Designing a nanobody against an HTH cro/C1-type domain-containing protein

The binder covers a compact surface on the target, an HTH cro/C1-type domain-containing protein. The patch runs from the end of one helix, through a short polar loop, and along a second helix, where an acidic side chain lies beside hydrophobic ones. All structures and binding effects here are computational predictions, with no experimental measurement behind them.

Target sequence: MSVLKNRLKEHRSARNLTQADLAVMAQVSRKTINTIENEVFIPSTLLALSLARVLDVKVEDLFYLEET

Starting binder, a 119-residue nanobody: QVQLVESGGGLVQPGGSLRLSCAASGSISSFLIMGWYRQAPGEQRESVASMLGDEPRGYADSVKGRFTISRDNAKNTVALQMNSLKPEDTAVYYCHALRRVGAGYVRYWGQGTQVTVSS

A model of the two together, with the target as the first chain:
């Protein structure tokens, strides 16, 4: 069984962006960013690619599968 | 050396209006995000509304329909029109701006302006 993990907080923080900043840039709520970072919400493919574009990284740099 | 200066704060009765303005020392077109945070005593600073370029974004749920953010490139300002003010809107309001520098961003803050909504 795979679980979705992410490095979103790491990449956001390295760029000196708050959750609110990233939310504005990605056109979602701050709560959405917070719940993704805390692994409460699994983003859509569109949102995952949008976050990667906003942060100028590959989507695989942000999201990966971990086997349980 | 970017400086942000807020103006327009003050004391107002519930149901009243205020217009906050934030003037920048450099061109506001150089900022990716420019907008407003607020902080009430004992609370964390919270985002109120932002401009993403020329587009209003990120209104807090508590202010939707009452607050309007706008940008005036000729005056080099970002404004927050605050209507139907409530005591819960009492806070120090901070202008902030975010500029891309290399692969990251630099954030600038104003000194803040007090808004007090009280009978």
């Amino acid at each position: 069984m795979s679980v979705l993990k992410n490095r979103l907080k790491e990449h956001r923080s390295a760029r000196n962006l708050t959750q609110a900043d990233l939310a504005v840039m990605a056109q979602v709520s701050r709560k959405t960013i917070n719940t993704i970072e805390n692994e409460v919400f699994i983003p859509s493919t569109l949102l995952a690619l949008s976050l990667a574009r906003v942060l100028d990284v590959k989507v695989e740099d942000l999201f990966y599968l971990e086997e349980t | 050396q970017v400086q942000l200066v807020e103006s327009g704060g003050g004391l107002v009765q519930p149901g009243g209006s205020l217009r906050l303005s934030c003037a920048a020392s450099g061109s506001i077109s150089s900022f990716l995000i420019m907008g407003w945070y607020r902080q009430a005593p004992g609370e964390q600073r919270e985002s109120v509304a932002s401009m993403l370029g020329d587009e209003p974004r990120g209104y807090a749920d508590s202010v939707k329909g009452r607050f309007t953010i706008s940008r005036d490139n000729a005056k080099n300002t970002v404004a927050l029109q605050m209507n139907s003010l409530k005591p819960e809107d009492t806070a120090v309001y901070y202008c902030h701006a975010l500029r891309r520098v290399g692969a990251g961003y630099v954030r600038y803050w104003g000194q803040g302006t007090q808004v007090t909504v009280s009978s």

Residues are numbered sequentially along each chain, without an antibody numbering scheme. Substitutions are always in the binder, and each round is built on and compared with the template, the best design so far.

What happens when the first round brings two acidic side chains into CDR2 with S50D and G58E? Predicted binding is much weaker. In the template, Ser50 rests against the target's Val24 and Gly58 only grazes it. The variant has no reliable pose, so its contacts are unknown, but charges would plausibly sit poorly beside a valine.

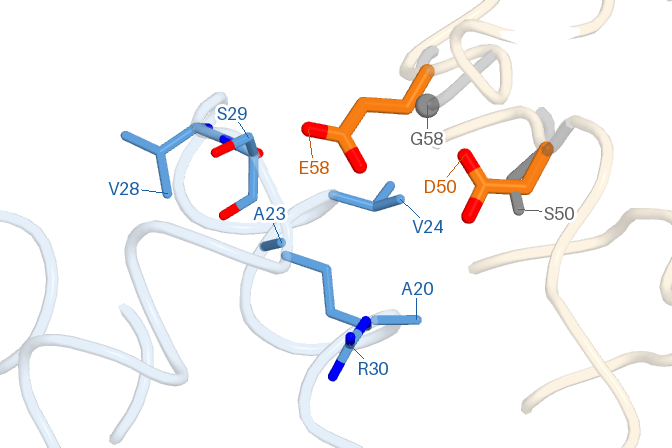
S50D and G58E near target Ala23, Val24 and Val28, with the designs superimposed, old side chains gray, new ones orange and target residues blue. The close-ups each come from a single predicted structure, whose polar contacts are dashed; the description keeps to bonds found in a majority of the models.

How do R100S and Y105T, both in CDR3, affect binding? The pair is predicted to diminish it. Arg100 barely reaches the target, whereas Tyr105 lies against target Arg15, Leu17 and Met25 and uses its backbone to hydrogen-bond with Arg15 and Asn16. The variant cannot be placed with confidence, though threonine may be too short to replace the ring.

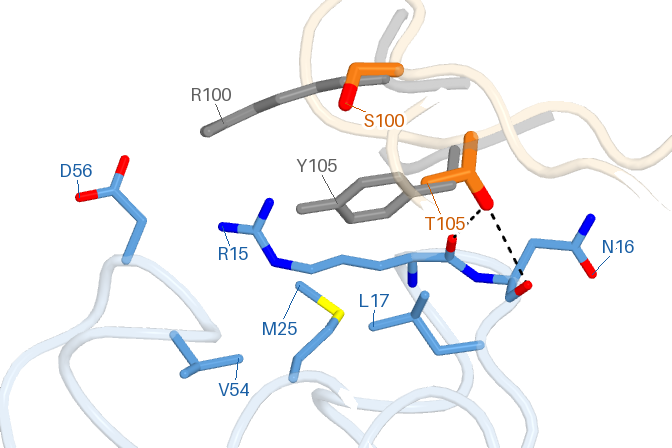
Y105T and R100S with target Arg15, Asn16, Leu17, Met25 and Asp56.

What comes of shortening two side chains, with I33A in CDR1 and R57S in CDR2? Predicted binding is sharply reduced. Ile33 covers target Asp21, Val24 and Met25, while Arg57 leans on Val24 and Gln27 and hydrogen-bonds to the latter. No dependable pose emerges, and either truncation could leave part of this surface uncovered.

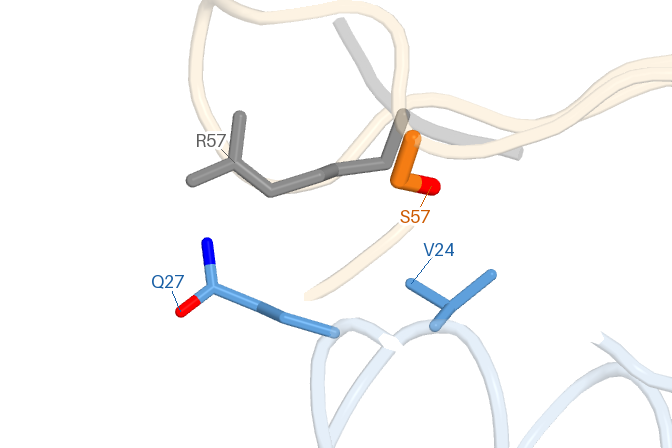
R57S beside target Val24 and Gln27.

How does the binder fare with R57L and Y105M? These substitutions are predicted to be harmful. Leucine cannot make arginine's hydrogen bond to target Gln27, and methionine puts a flexible chain where a flat ring met Arg15, Leu17 and Met25. Either could matter, but the variant's placement is too uncertain to tell.

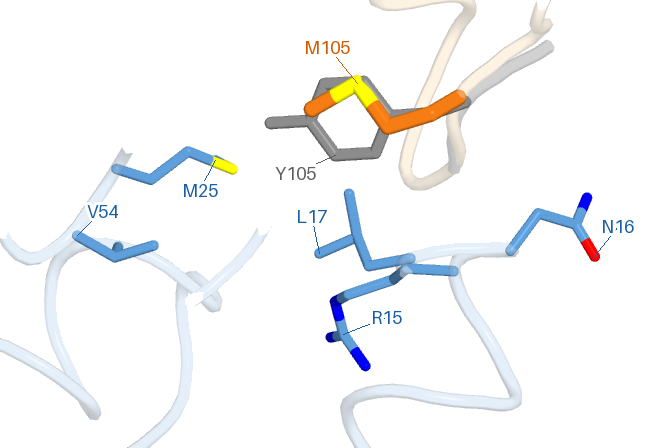
Y105M near target Arg15, Asn16, Leu17 and Met25.

What is the effect of I33V together with R100Y? Predicted binding is far weaker, and the complex is poorly defined. Valine is one carbon short of the isoleucine that covers target Asp21, Val24 and Met25, while tyrosine adds a ring at the interface's edge. A close fit at position 33 may be important, although the two effects cannot be separated.

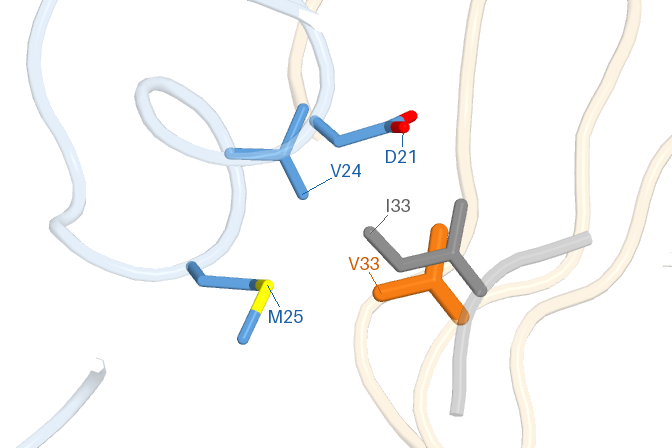
I33V facing target Asp21, Val24 and Met25.

Where do L52M in CDR2 and Y105E in CDR3 lead? They are predicted to diminish binding greatly. Leu52 sits on target Val24, and methionine keeps it hydrophobic while changing its shape. Glutamate might seem a partner for target Arg15, but it also brings charge toward Leu17 and Met25. Without a trustworthy pose, that mismatch remains a guess.

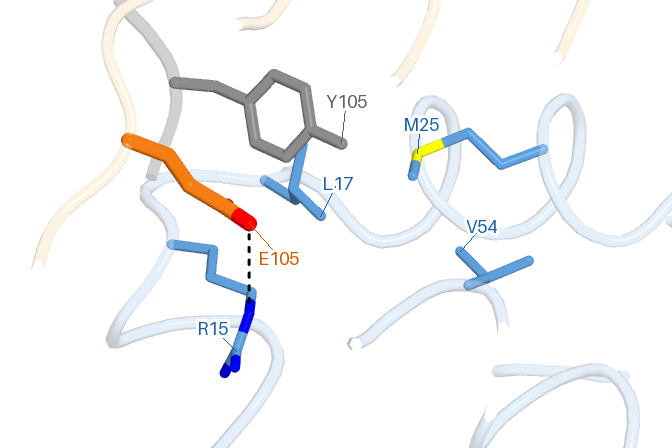
Y105E near target Arg15, Leu17 and Met25.

What about the neighboring CDR3 substitutions G104T and Y105H? They are predicted to boost binding, and the variant becomes the template. Gly104 only brushed target Arg15, whereas Thr104 rests on it and hydrogen-bonds to its backbone. His105 retains the backbone bonds to Arg15 and Asn16 and the contact with Leu17. It gives up packing on Arg15 and Met25 but adds another bond to the Arg15 backbone. Exposed backbone at a helix end suits polar partners, which may explain the pair's shared gain.

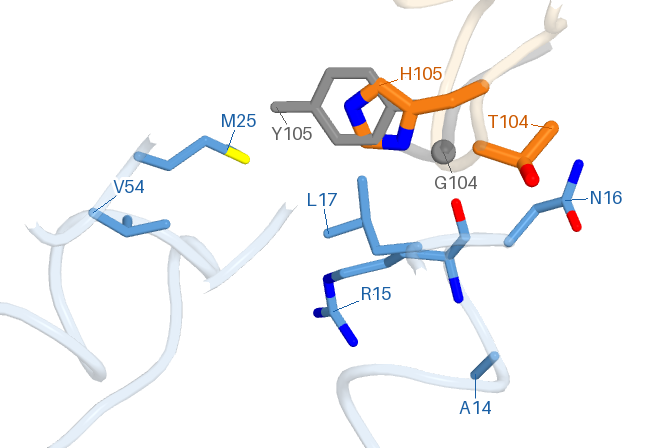
Y105H and G104T with target Ala14, Arg15, Asn16, Leu17 and Met25.

How does this template respond to I33G and R100H? Predicted binding is greatly reduced. Ile33 now lies on target Asp21 and Val24, and Arg100 just skims Val54. The variant finds no convincing pose. Glycine removes the side chain at 33 entirely and loosens the backbone, making it the likelier cause.

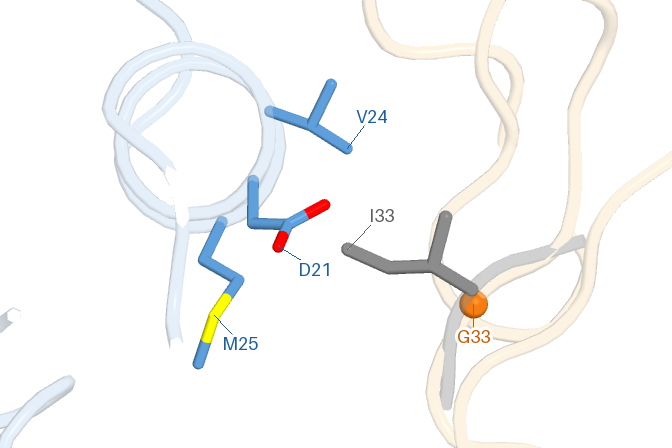
I33G near target Asp21, Val24 and Met25, with the designs superimposed.

What follows from I33T and R57K? The combination is predicted to be very harmful, with no clear binding arrangement. Lysine preserves the charge of Arg57, which touches target Val24 and bonds to Gln27. Threonine is branched like isoleucine but smaller and polar, probably a poor match for Val24. Every replacement of Ile33 so far accompanies a large predicted loss, though always with a second substitution.

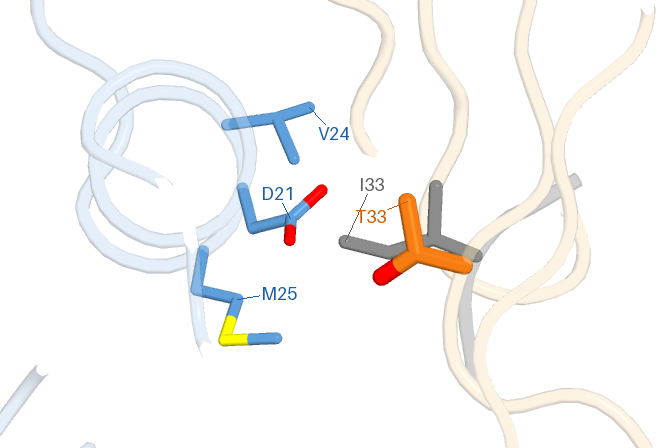
I33T facing target Asp21, Val24 and Met25.

What do G58L in CDR2 and H96Y at the base of CDR3 do? Predicted binding is stronger, and both are carried forward. Where glycine hardly met target Val24, Leu58 spreads over Ala23, Val24, Gln27 and Val28. His96 had no steady contact, but Tyr96 reaches target Asp21 with a hydrogen bond, a natural role for its hydroxyl. Binder Arg107 also gains a bond to Asn16 and contact with Thr18, while Thr104 stops packing on Arg15. Either new side chain could account for the gain.

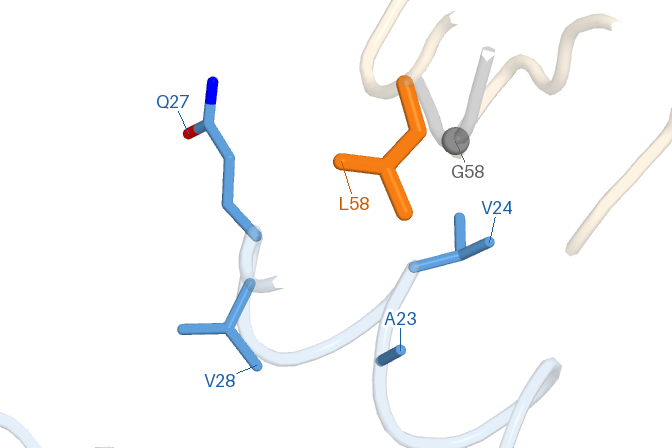
G58L beside target Ala23, Val24, Gln27 and Val28.

How do the adjacent CDR2 substitutions P56A and R57K compare with this template? Predicted binding is essentially unchanged, so the template stays. Pro56 had no lasting contact and Arg57 rested on target Gln27. Their replacements both just graze Val24 and Gln27, and Leu58 loses its contact with Gln27. Close packing on this glutamine appears dispensable.

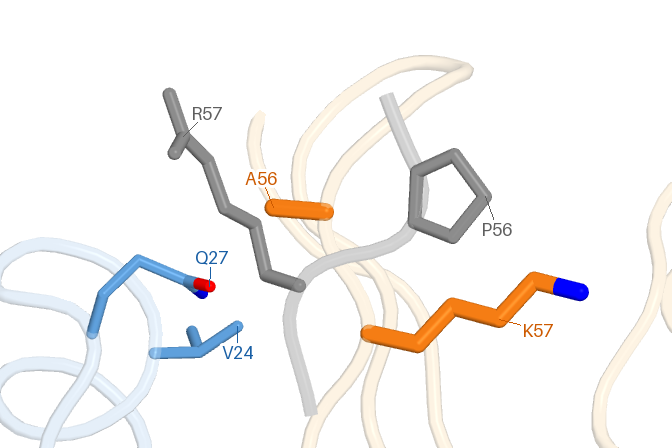
R57K and P56A near target Val24 and Gln27.

What results from R57M with L98F in CDR3? Predicted binding is much weaker, and the pose is unresolved. Methionine removes the charge beside target Gln27. Leu98 lies against target Asp21, the partner of binder Tyr96 and Arg107, so a bulkier phenylalanine might crowd that polar cluster. Neither substitution is tested alone.

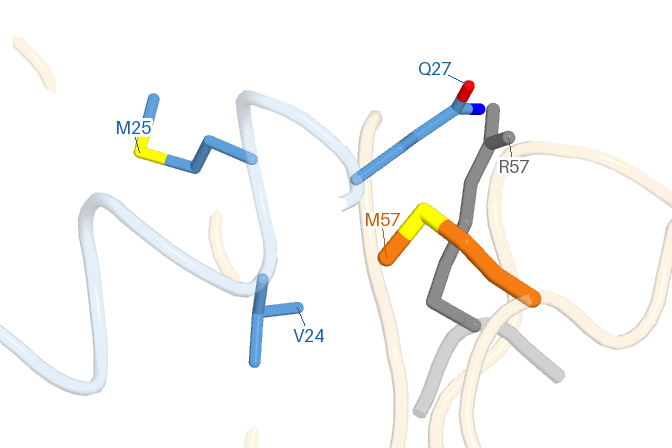
R57M near target Val24, Met25 and Gln27.

What happens when M34V in CDR1 is paired with R57K? The pair is predicted to be harmless, but offers no advantage. Neither side chain at 34 holds a contact with the target. Lys57 rests on target Gln27 as arginine did, consistent with their similar long, charged chains, while Leu58 no longer does.

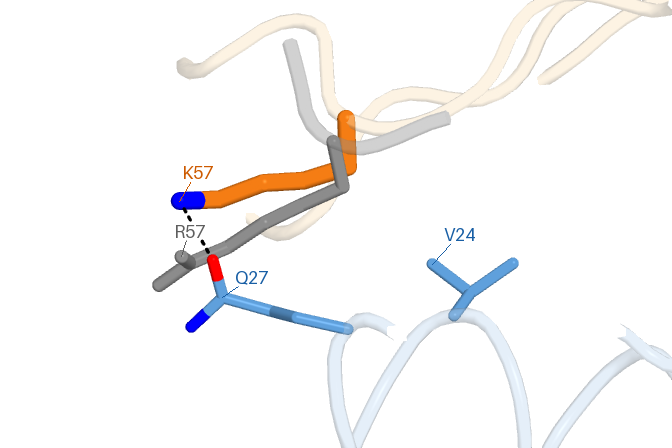
R57K, made alongside M34V, with target Val24 and Gln27.

And R57K with V101E in CDR3? Predicted binding stays about the same. Lys57 again takes over the contact with target Gln27, and Leu58 again loses its own. Position 101 has no steady contact before or after, which probably lets it accept a charge.

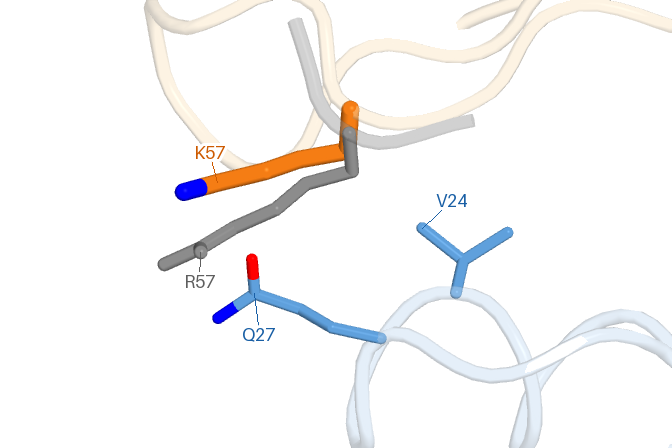
R57K, made alongside V101E, with target Val24 and Gln27.

How about R57K with A103S, also in CDR3? Predicted binding is effectively unchanged. The contacts at target Gln27 shift as in the previous round. Serine, like alanine, only skims target Ala14 and Arg15, so its hydroxyl seems to find no useful partner.

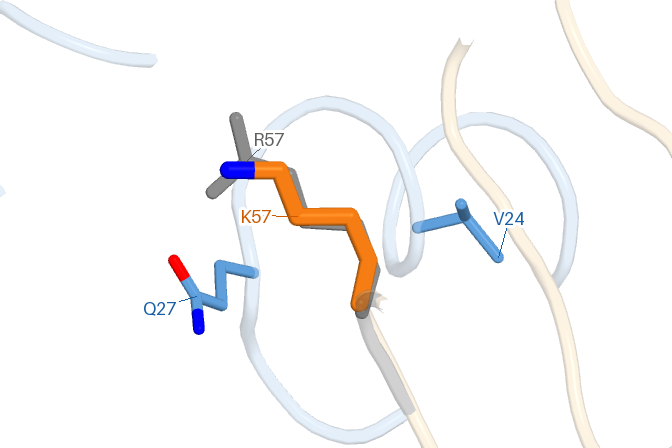
R57K, made alongside A103S, with target Val24 and Gln27.

What if R57K is combined with L58G, restoring the original glycine? This is predicted to be harmless, and the template is kept. Position 58 loses its contacts with target Ala23, Val24, Gln27 and Val28, while Lys57 packs on Gln27 and adds a hydrogen bond to it. That bond may compensate, or Tyr96 may have supplied more of the earlier predicted gain than Leu58.

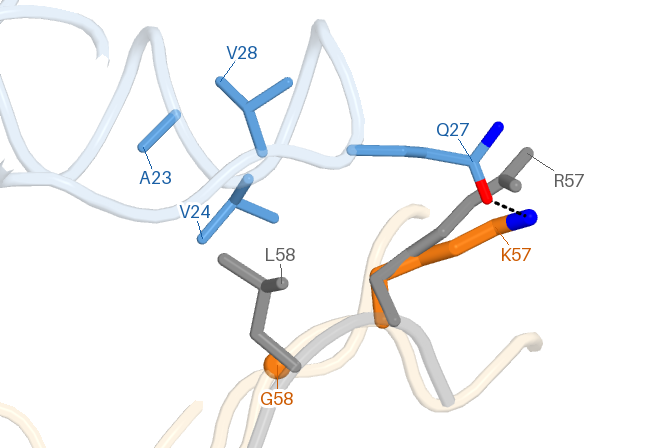
R57K and L58G with target Ala23, Val24, Gln27 and Val28.

What is the outcome of R57I and A103H? Predicted binding is neither improved nor reduced to any real extent. Ile57 settles on target Val24 instead of Gln27, a reasonable hydrophobic exchange, and Leu58 also leaves Gln27. His103 is as peripheral to target Ala14 and Arg15 as alanine was. Position 57 apparently needs no charge in this template.

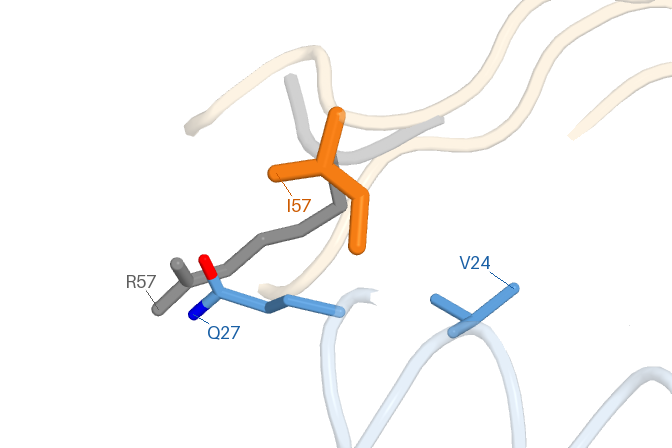
R57I beside target Val24 and Gln27.

What happens when M34V and P56A are made together? They are predicted to be helpful, and the variant becomes the template, although each left predicted binding unchanged when paired with R57K. Val34 has no steady target contact, Ala56 barely reaches target Gln27, and both Arg57 and Leu58 stop packing on that residue. The contacts do not explain the gain; a subtle change in how the loops sit is one possibility.

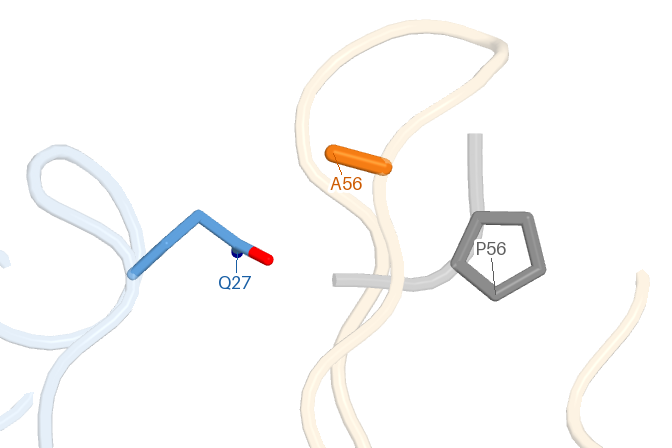
P56A near target Gln27, with the designs superimposed.

How does the template take L32W in CDR1 and A56N in CDR2? Predicted binding is greatly reduced, so neither is kept. Leu32 packed on target Met25, but Trp32 makes no steady contact, and binder Ile33 now meets Met25. Asn56 lies against target Gln27 more closely than alanine did. Tryptophan may be too bulky for leucine's place, though asparagine could also contribute.

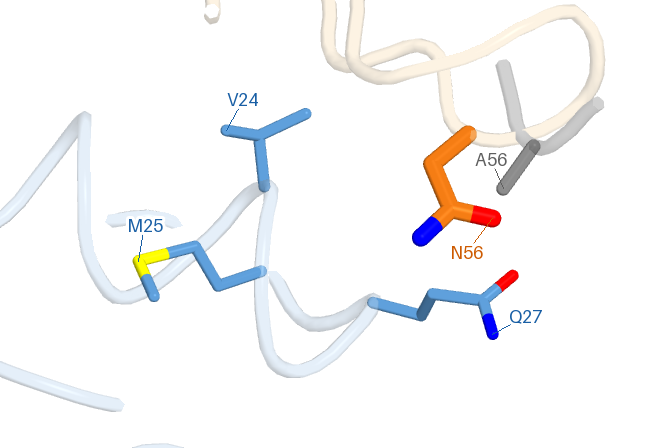
A56N with target Val24, Met25 and Gln27.

The best design overall carries M34V, P56A, G58L, H96Y, G104T and Y105H. Its predicted binding is far stronger than that of the starting nanobody, and its interface is modelled with confidence.

Final sequence: QVQLVESGGGLVQPGGSLRLSCAASGSISSFLIVGWYRQAPGEQRESVASMLGDEARLYADSVKGRFTISRDNAKNTVALQMNSLKPEDTAVYYCYALRRVGATHVRYWGQGTQVTVSS

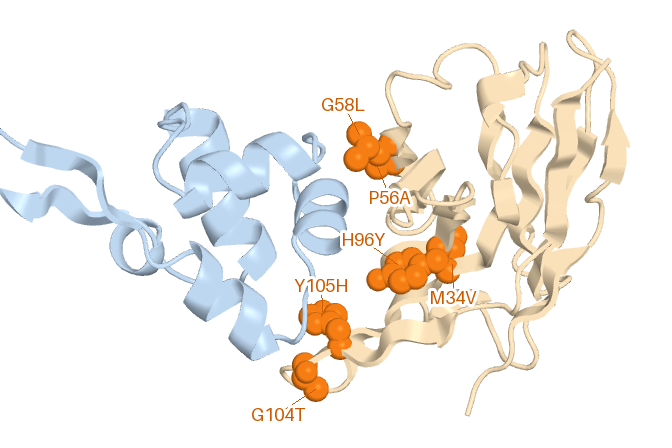
The whole final complex, with the target pale blue, the binder pale orange and the side chains that differ from the start as orange spheres.

The predictions favor a binder that covers the target's Val24 and Met25 with medium-sized aliphatic side chains. Ile33 and Leu58, along with the small Ser50, meet Val24, while Leu32 and Leu52 meet Met25. Target Asp21 is best served by a hydrogen bond from Tyr96 and a salt bridge from Arg107, with Ile33 and Leu98 packed against it. At target Arg15 and Asn16, the favored partners are hydrogen-bonding residues: Thr104, Arg107 and His105, whose ring also touches Leu17.

Binder positions 57, 101 and 103 tolerate some variation, Leu58 can be given up when lysine is at 57, and packing on target Gln27 appears optional. Val34 and Ala56 are favored together for reasons the contacts do not reveal. Since every round changes two residues, the cautions are inferences: avoid shrinking Ile33, placing acidic side chains at 50 and 58, putting large aromatics at 32 or 98, or replacing the ring at 105 with a non-aromatic side chain.